# Side-chain replacements in a minibinder against a CoA-binding protein

The target is a CoA-binding protein from Bacteroidota.

Target sequence: MNTNLKHEVVAILGAHPSPSRYAYLAADSLLSKGHTVIPIGRREGVTAGGLSIQTDPSTLIGQNVDTVTLYINPTIQEDYKELIAKVHPRRVIFNPGTENMEWAKELEAQGIEADMACTLVLLSTGQY

Starting binder sequence: MPRFVYFIERDEDGKFVPMVVDLEKNGELLPGPNMAKYAVETEEDAEKIAKLFIGMYEEMLEDQ

Predicted starting complex, target first:
Amino acid sequence: MNTNLKHEVVAILGAHPSPSRYAYLAADSLLSKGHTVIPIGRREGVTAGGLSIQTDPSTLIGQNVDTVTLYINPTIQEDYKELIAKVHPRRVIFNPGTENMEWAKELEAQGIEADMACTLVLLSTGQY
Amino acid sequence: MPRFVYFIERDEDGKFVPMVVDLEKNGELLPGPNMAKYAVETEEDAEKIAKLFIGMYEEMLEDQ
Repeated sequence: MNTNLKHEVVAILGAHPSPSRYAYLAADSLLSKGHTVIPIGRREGVTAGGLSIQTDPSTLIGQNVDTVTLYINPTIQEDYKELIAKVHPRRVIFNPGTENMEWAKELEAQGIEADMACTLVLLSTGQY
Repeated sequence: MPRFVYFIERDEDGKFVPMVVDLEKNGELLPGPNMAKYAVETEEDAEKIAKLFIGMYEEMLEDQ
């Protein structure tokens, strides 16, 4: 049991109820490491840890989100740029397949770290 | 015919680095500039990471 490790409030954009999806596996891994997970997705359902997927992403406003981890492609990301600026997390992780260099530059200009990384690998290797 | 393939490279410390190649983009290496942070102690783990990356890229293509 990994008590007293750093704790984050982590929003997953692109959460999904199927355990075959990488966003589901990321939710599971984040929970196992002691993080709080807010799963945001277009599809209603229950994801890892019994968490209900939030289909209204404005629920992130005011929740003091530390990290946003992306499981949505660059086209879908356009719908979230204004919201993420308001939420103002410490960082946004662009998982493999979600890379968006233009948005990453915009985030950095807003004081939000943009990290091209794999959340699952960071967690499994202790680099989160 | 696969779009993504992988190979494993050794870094200066002898660790194993997963390398993914996008064959439809003239062998562009993925995931871009952060590849070195995935150096691991065994070839088996590097192969697991490479396969994970390929799966994630494929999933995102299907979601378009």

All structures here are computed, and every effect on binding is a prediction rather than a measurement.

(1) The sequence containing Ile49→Val, Phe53→Ala and Tyr57→Phe, all in binder helix 2, is predicted to bind more loosely than the starting design. Val49 still meets target Val121, but Ala53 only grazes target Pro96, whereas the phenyl ring covered Pro96, Cys118 and Val121. Phe57 lacks the hydroxyl that hydrogen-bonded to target Glu99. Both losses plausibly contribute, although their effects are not separated.

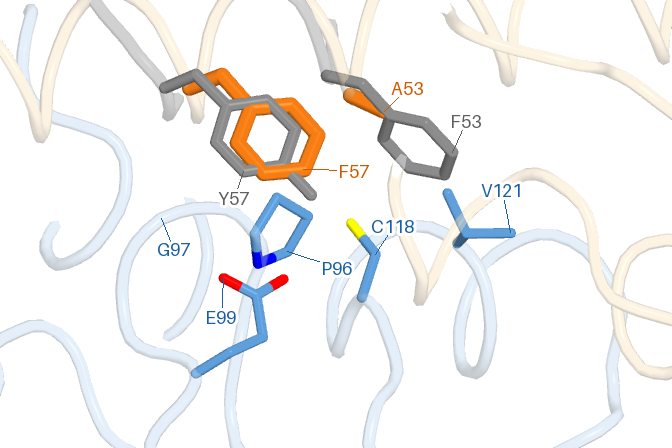
Tyr57→Phe and Phe53→Ala are shown with old side chains in gray, new ones in orange, and target Pro96, Gly97, Glu99, Cys118 and Val121 in blue. Only one of the repeated predictions is pictured each time, with dashes for its possible hydrogen bonds; only those that persist from model to model count as bonds in the text.

(2) Following Lys37→Arg in binder helix 1, the complex shows improved predicted binding. Either residue forms a salt bridge with target Asp115 and a backbone hydrogen bond to target Gln127, while some packing shifts elsewhere. Arginine's broad guanidinium group may pair better with the carboxylate, though the contacts do not establish this. The candidate becomes the best design so far.

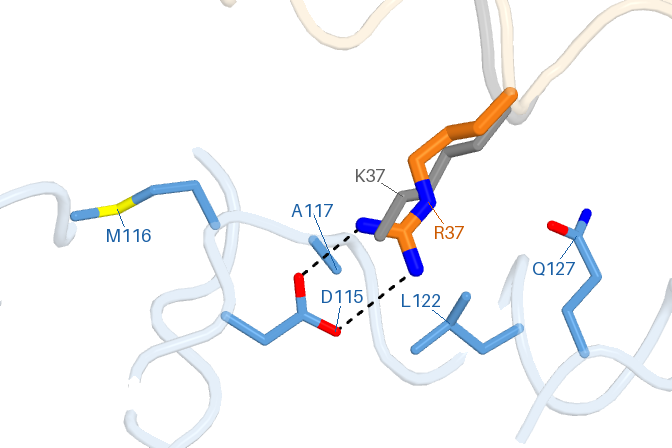
Lys37→Arg is shown with target Asp115, Met116, Ala117, Leu122 and Gln127.

(3) Given Glu59→Tyr in binder helix 2, predicted binding drops. Glutamate forms a salt bridge with target Arg21 and a hydrogen bond to the backbone of target Tyr22. Tyrosine still lies against both and hydrogen-bonds to Arg21, but loses the charge pair and the backbone bond. New hydrogen bonds from the binder backbone to target Tyr22 apparently do not compensate, and Glu59 stays.

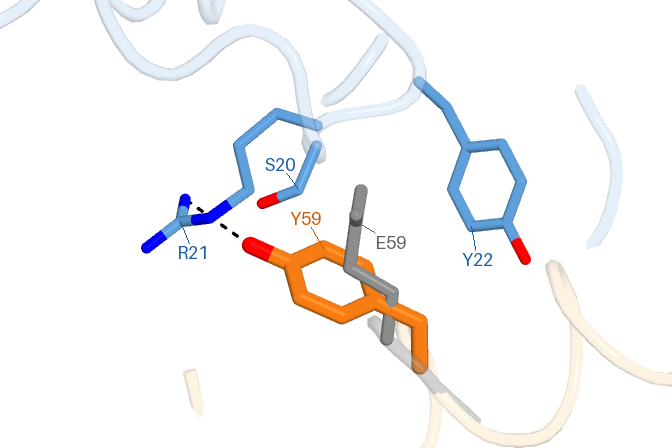
Glu59→Tyr is shown beside target Ser20, Arg21 and Tyr22.

(4) With Val21→Leu in strand 2 and Leu52→Ile and Met56→Gln in helix 2, the binder is predicted to rank above the best design so far. Position 21 has no lasting target contact in either form. Position 52 shifts from target Tyr22 and Leu120 to Val121, which binder Phe53 now also touches. Gln56 keeps methionine's contacts with target Tyr22 and Pro96 but gives up Cys118 and Leu120. Closer hydrophobic packing around target Val121 may explain the gain, but no single replacement can be credited. All three are carried forward with Arg37.

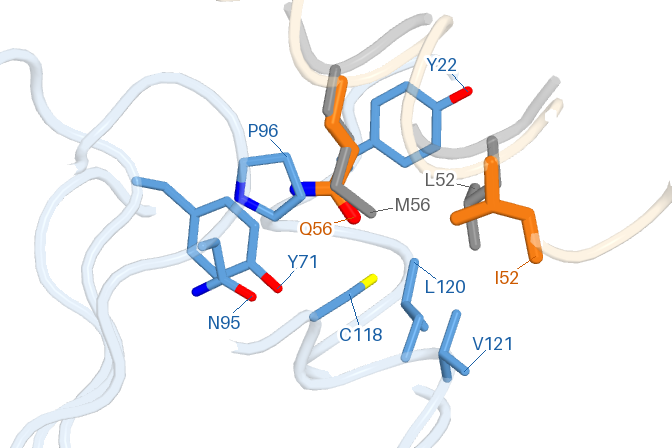
Met56→Gln and Leu52→Ile are shown among target residues including Tyr22, Pro96, Cys118, Leu120 and Val121.

(5) The sequence containing Asn34→Asp in helix 1, with Ile54→Val and Tyr57→Trp in helix 2, is expected to bind more loosely than the best design so far. Position 34 loses a marginal contact with target Met116, and position 54 has no steady partner before or after. Trp57 rests on target Pro96 and Gly97 as tyrosine did, but no longer engages Glu99, a possible cause of the decline. None of the three is kept.

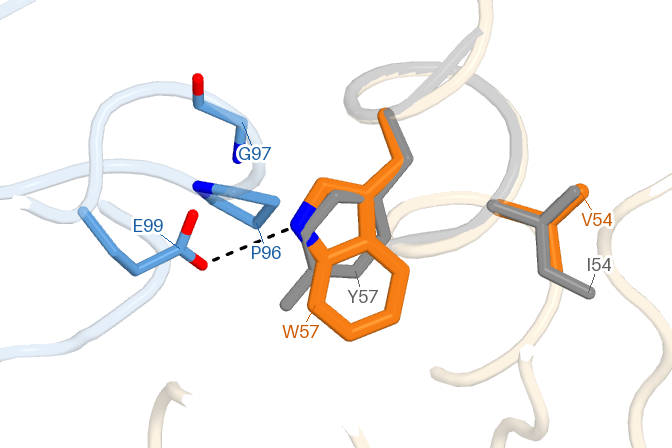
Tyr57→Trp and Ile54→Val are shown with target Pro96, Gly97 and Glu99.

(6) Following Tyr57→Trp alone, the modeled complex shows impaired binding. The packing and hydrogen bond with target Glu99 again disappear, with no change elsewhere. This replacement is therefore unfavorable by itself, perhaps because the bulkier indole fits this target loop less well than a phenol.

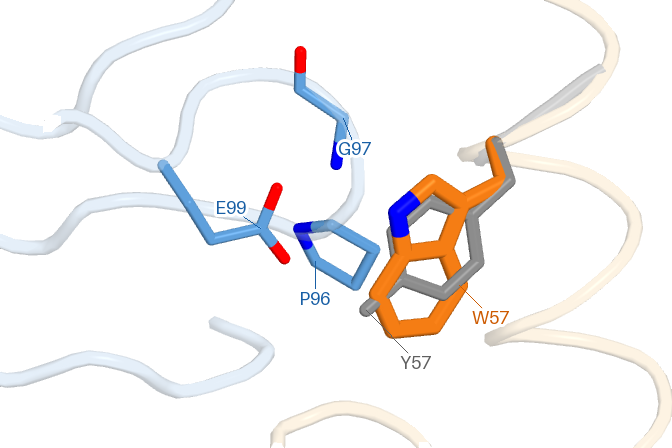
Tyr57→Trp is shown against target Pro96, Gly97 and Glu99.

(7) Given Glu12→Lys in a binder loop, computed binding stays about level. Neither side chain makes lasting contact with the target, which probably explains why the charge reversal is tolerated. The replacement is not adopted.

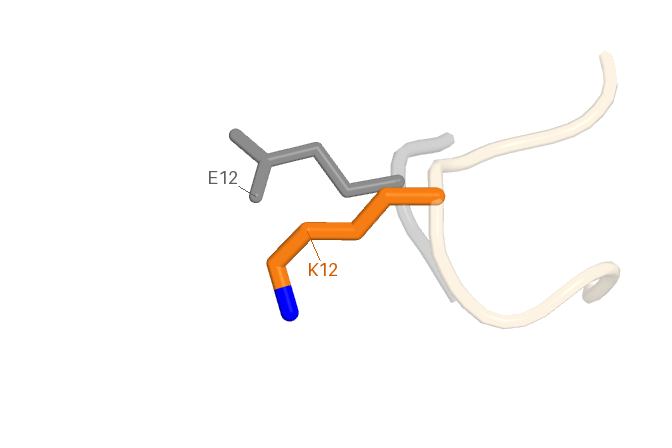
Glu12→Lys is shown with no target residue near enough to draw.

(8) With Gly27→Glu in strand 3, Glu41→Asp in a loop and Tyr57→Trp, the binder is predicted to rank below the best design so far. Positions 27 and 41 do not engage the target in either form. Trp57 here touches target Glu99 as well as Pro96 and Gly97, but without the hydrogen bond, and binder Tyr38 loses its bond to the backbone of target Cys118. Packing alone seems a poor substitute for these polar contacts.

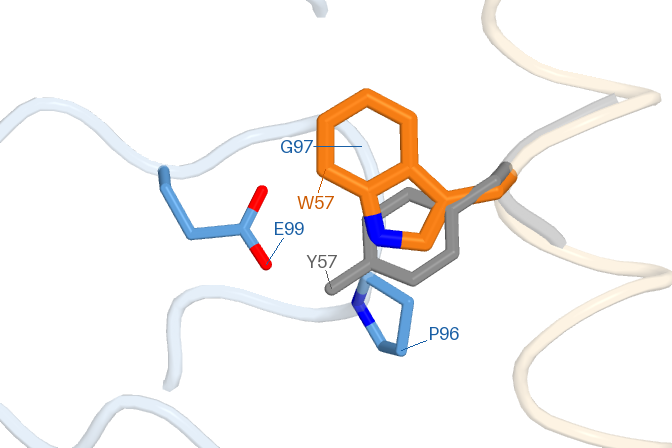
Tyr57→Trp is shown near target Pro96, Gly97 and Glu99.

(9) The sequence containing only Tyr57→Phe is predicted to bind more loosely. The ring remains on target Pro96 and Gly97, while contact with Glu99 is lost. Because the two side chains differ only by a hydroxyl, this is the clearest evidence that the group matters, probably as a hydrogen-bond donor to the carboxylate.

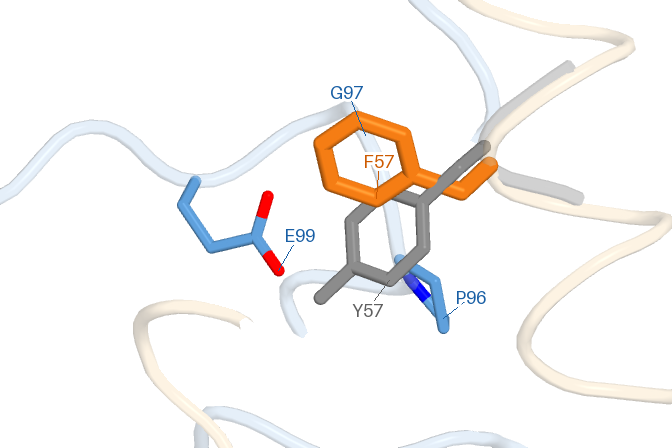
Tyr57→Phe is shown with target Pro96, Gly97 and Glu99.

(10) Following Glu24→Val in a binder loop, Glu28→Ser in strand 3 and Tyr57→Trp, the complex shows impaired predicted binding. Positions 24 and 28 lack stable target contacts before and after. Trp57 does hydrogen-bond to target Glu99 this time, but loses tyrosine's packing against it, and the bond from binder Tyr38 to target Cys118 is again absent. A donor at position 57 thus appears insufficient unless the surrounding fit is also preserved.

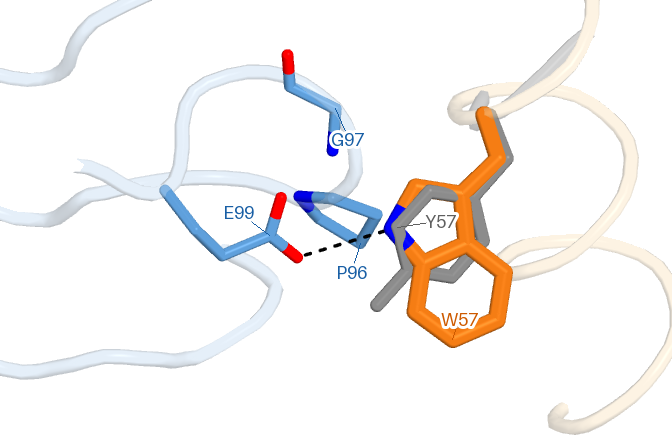
Tyr57→Trp is shown beside target Pro96, Gly97 and Glu99.

(11) Given Leu23→Gln in a binder loop, predicted binding is essentially unchanged. Neither the hydrophobic nor the polar residue holds a contact with the target, consistent with a neutral result. Leu23 is retained.

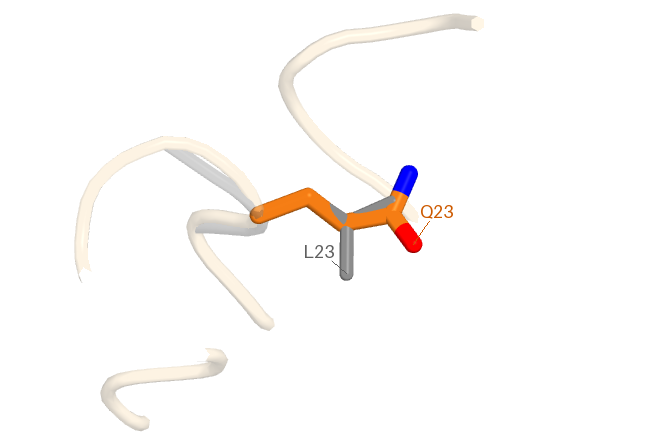
Leu23→Gln is shown with no target residue within drawing distance.

(12) With Tyr38→Val in helix 1 and Gln56→Met and Glu59→Tyr in helix 2, the binder is expected to rank far below the best design so far. Val38 still touches target Val121 but has no hydroxyl to bond with the Cys118 backbone. Tyr59 again forfeits the salt bridge to target Arg21, and binder Arg37 loses its links to target Asp115 and Gln127. Met56 adds contacts with target Tyr71 and Asn95, but the loss of polar anchors on both helices probably outweighs them.

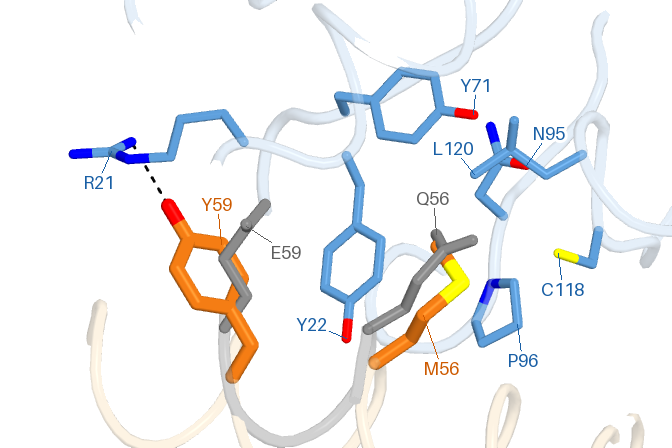
Gln56→Met and Glu59→Tyr are shown among target residues including Arg21, Tyr22, Tyr71, Asn95 and Pro96.

(13) The sequence containing the reversion Arg37→Lys binds more loosely in the prediction. The salt bridge to target Asp115 and the backbone bond to target Gln127 both persist, so the contacts do not explain the difference. The result nonetheless agrees with candidate 2, and Arg37 stays.

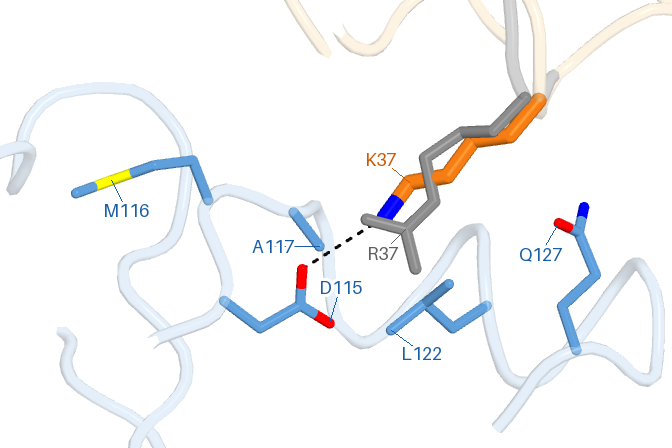
Arg37→Lys is shown with target Asp115, Met116, Ala117, Leu122 and Gln127.

(14) Following Met60→Ser in binder helix 2, the modeled complex shows roughly unchanged binding. Methionine spans target Tyr71, Ile72, Asn73, Gly97 and Thr98, whereas serine reaches only Gly97. These fairly polar loops may offer little reward for hydrophobic cover, so a broad contact need not be an important one. Met60 is retained.

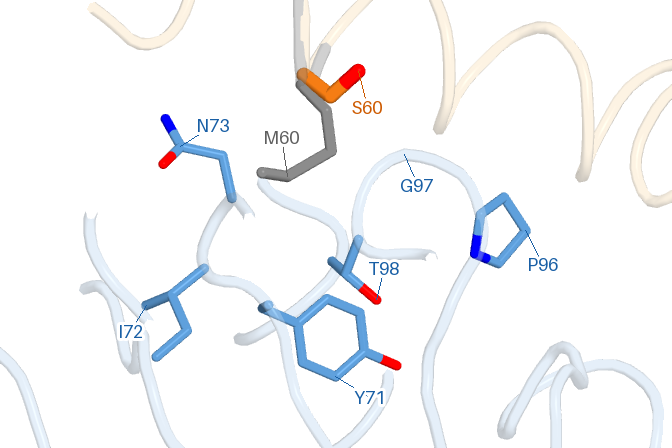
Met60→Ser is shown with target Tyr71, Ile72, Asn73, Pro96, Gly97 and Thr98.

(15) Given Gly55→Ile in binder helix 2, predicted binding drops. Glycine only brushes target Tyr22, while isoleucine sits against it, and binder Ile52 gains contact with it too. Added packing does not account for a decline, though the branched side chain may crowd this part of the interface.

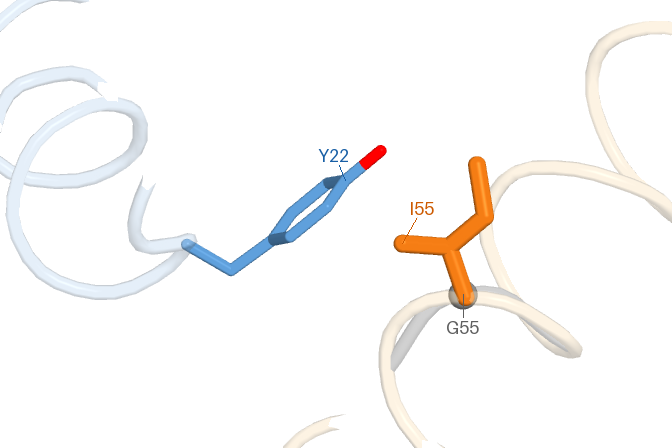
Gly55→Ile is shown next to target Tyr22.

(16) With Arg37→Lys, Ile52→Leu and Glu59→Gln, the binder is predicted to rank far below the best design so far. Lys37 keeps arginine's contacts but was unfavorable alone, and Leu52 leaves target Val121 for Tyr22. Gln59 hydrogen-bonds to target Arg21 and the backbones of Ser20 and Tyr22, yet as a neutral amide it cannot form the salt bridge. The large decline may combine several penalties whose shares are unresolved.

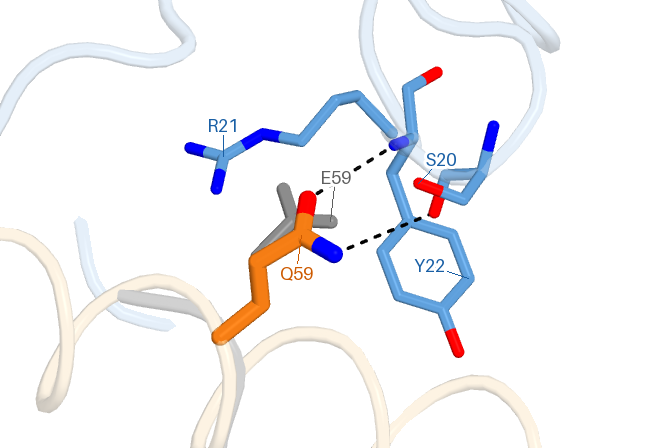
Glu59→Gln is shown with target Ser20, Arg21 and Tyr22.

The best design overall is candidate 4, which carries Val21→Leu, Lys37→Arg, Leu52→Ile and Met56→Gln. It is predicted to bind far better than the starting design, and its interface is modeled with confidence.

Final binder sequence: MPRFVYFIERDEDGKFVPMVLDLEKNGELLPGPNMARYAVETEEDAEKIAKIFIGQYEEMLEDQ

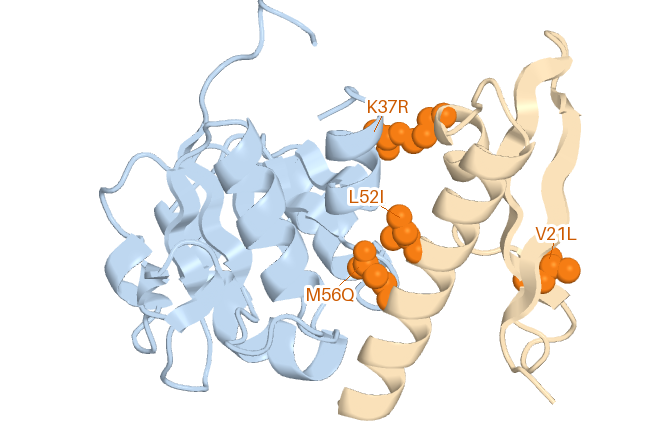
The final complex is shown with the target in pale blue, the binder in pale orange, and side chains that differ from the start as orange spheres.

Against this target, the predictions favor a hydrophobic center flanked by specific polar contacts. Binder Ile49, Ile52 and Phe53 gather on target Val121, with Phe53 extending to Pro96 and Cys118, while binder Gln56 lies against target Tyr22 and Pro96. Support for these choices comes only from combined replacements, as does support for binder Tyr38 and its bond to the target backbone.

Single replacements give firmer preferences: arginine over lysine at binder position 37, facing target Asp115; tyrosine at 57, with its ring on target Pro96 and Gly97 and its hydroxyl at Glu99; and glutamate at 59, which joins binder Asp63 in pairing with target Arg21. Binder positions 12, 23 and 60 tolerate the replacements tried. The predictions disfavor phenylalanine or tryptophan at 57, a bulky residue such as isoleucine at 55, and loss of the negative charge at 59.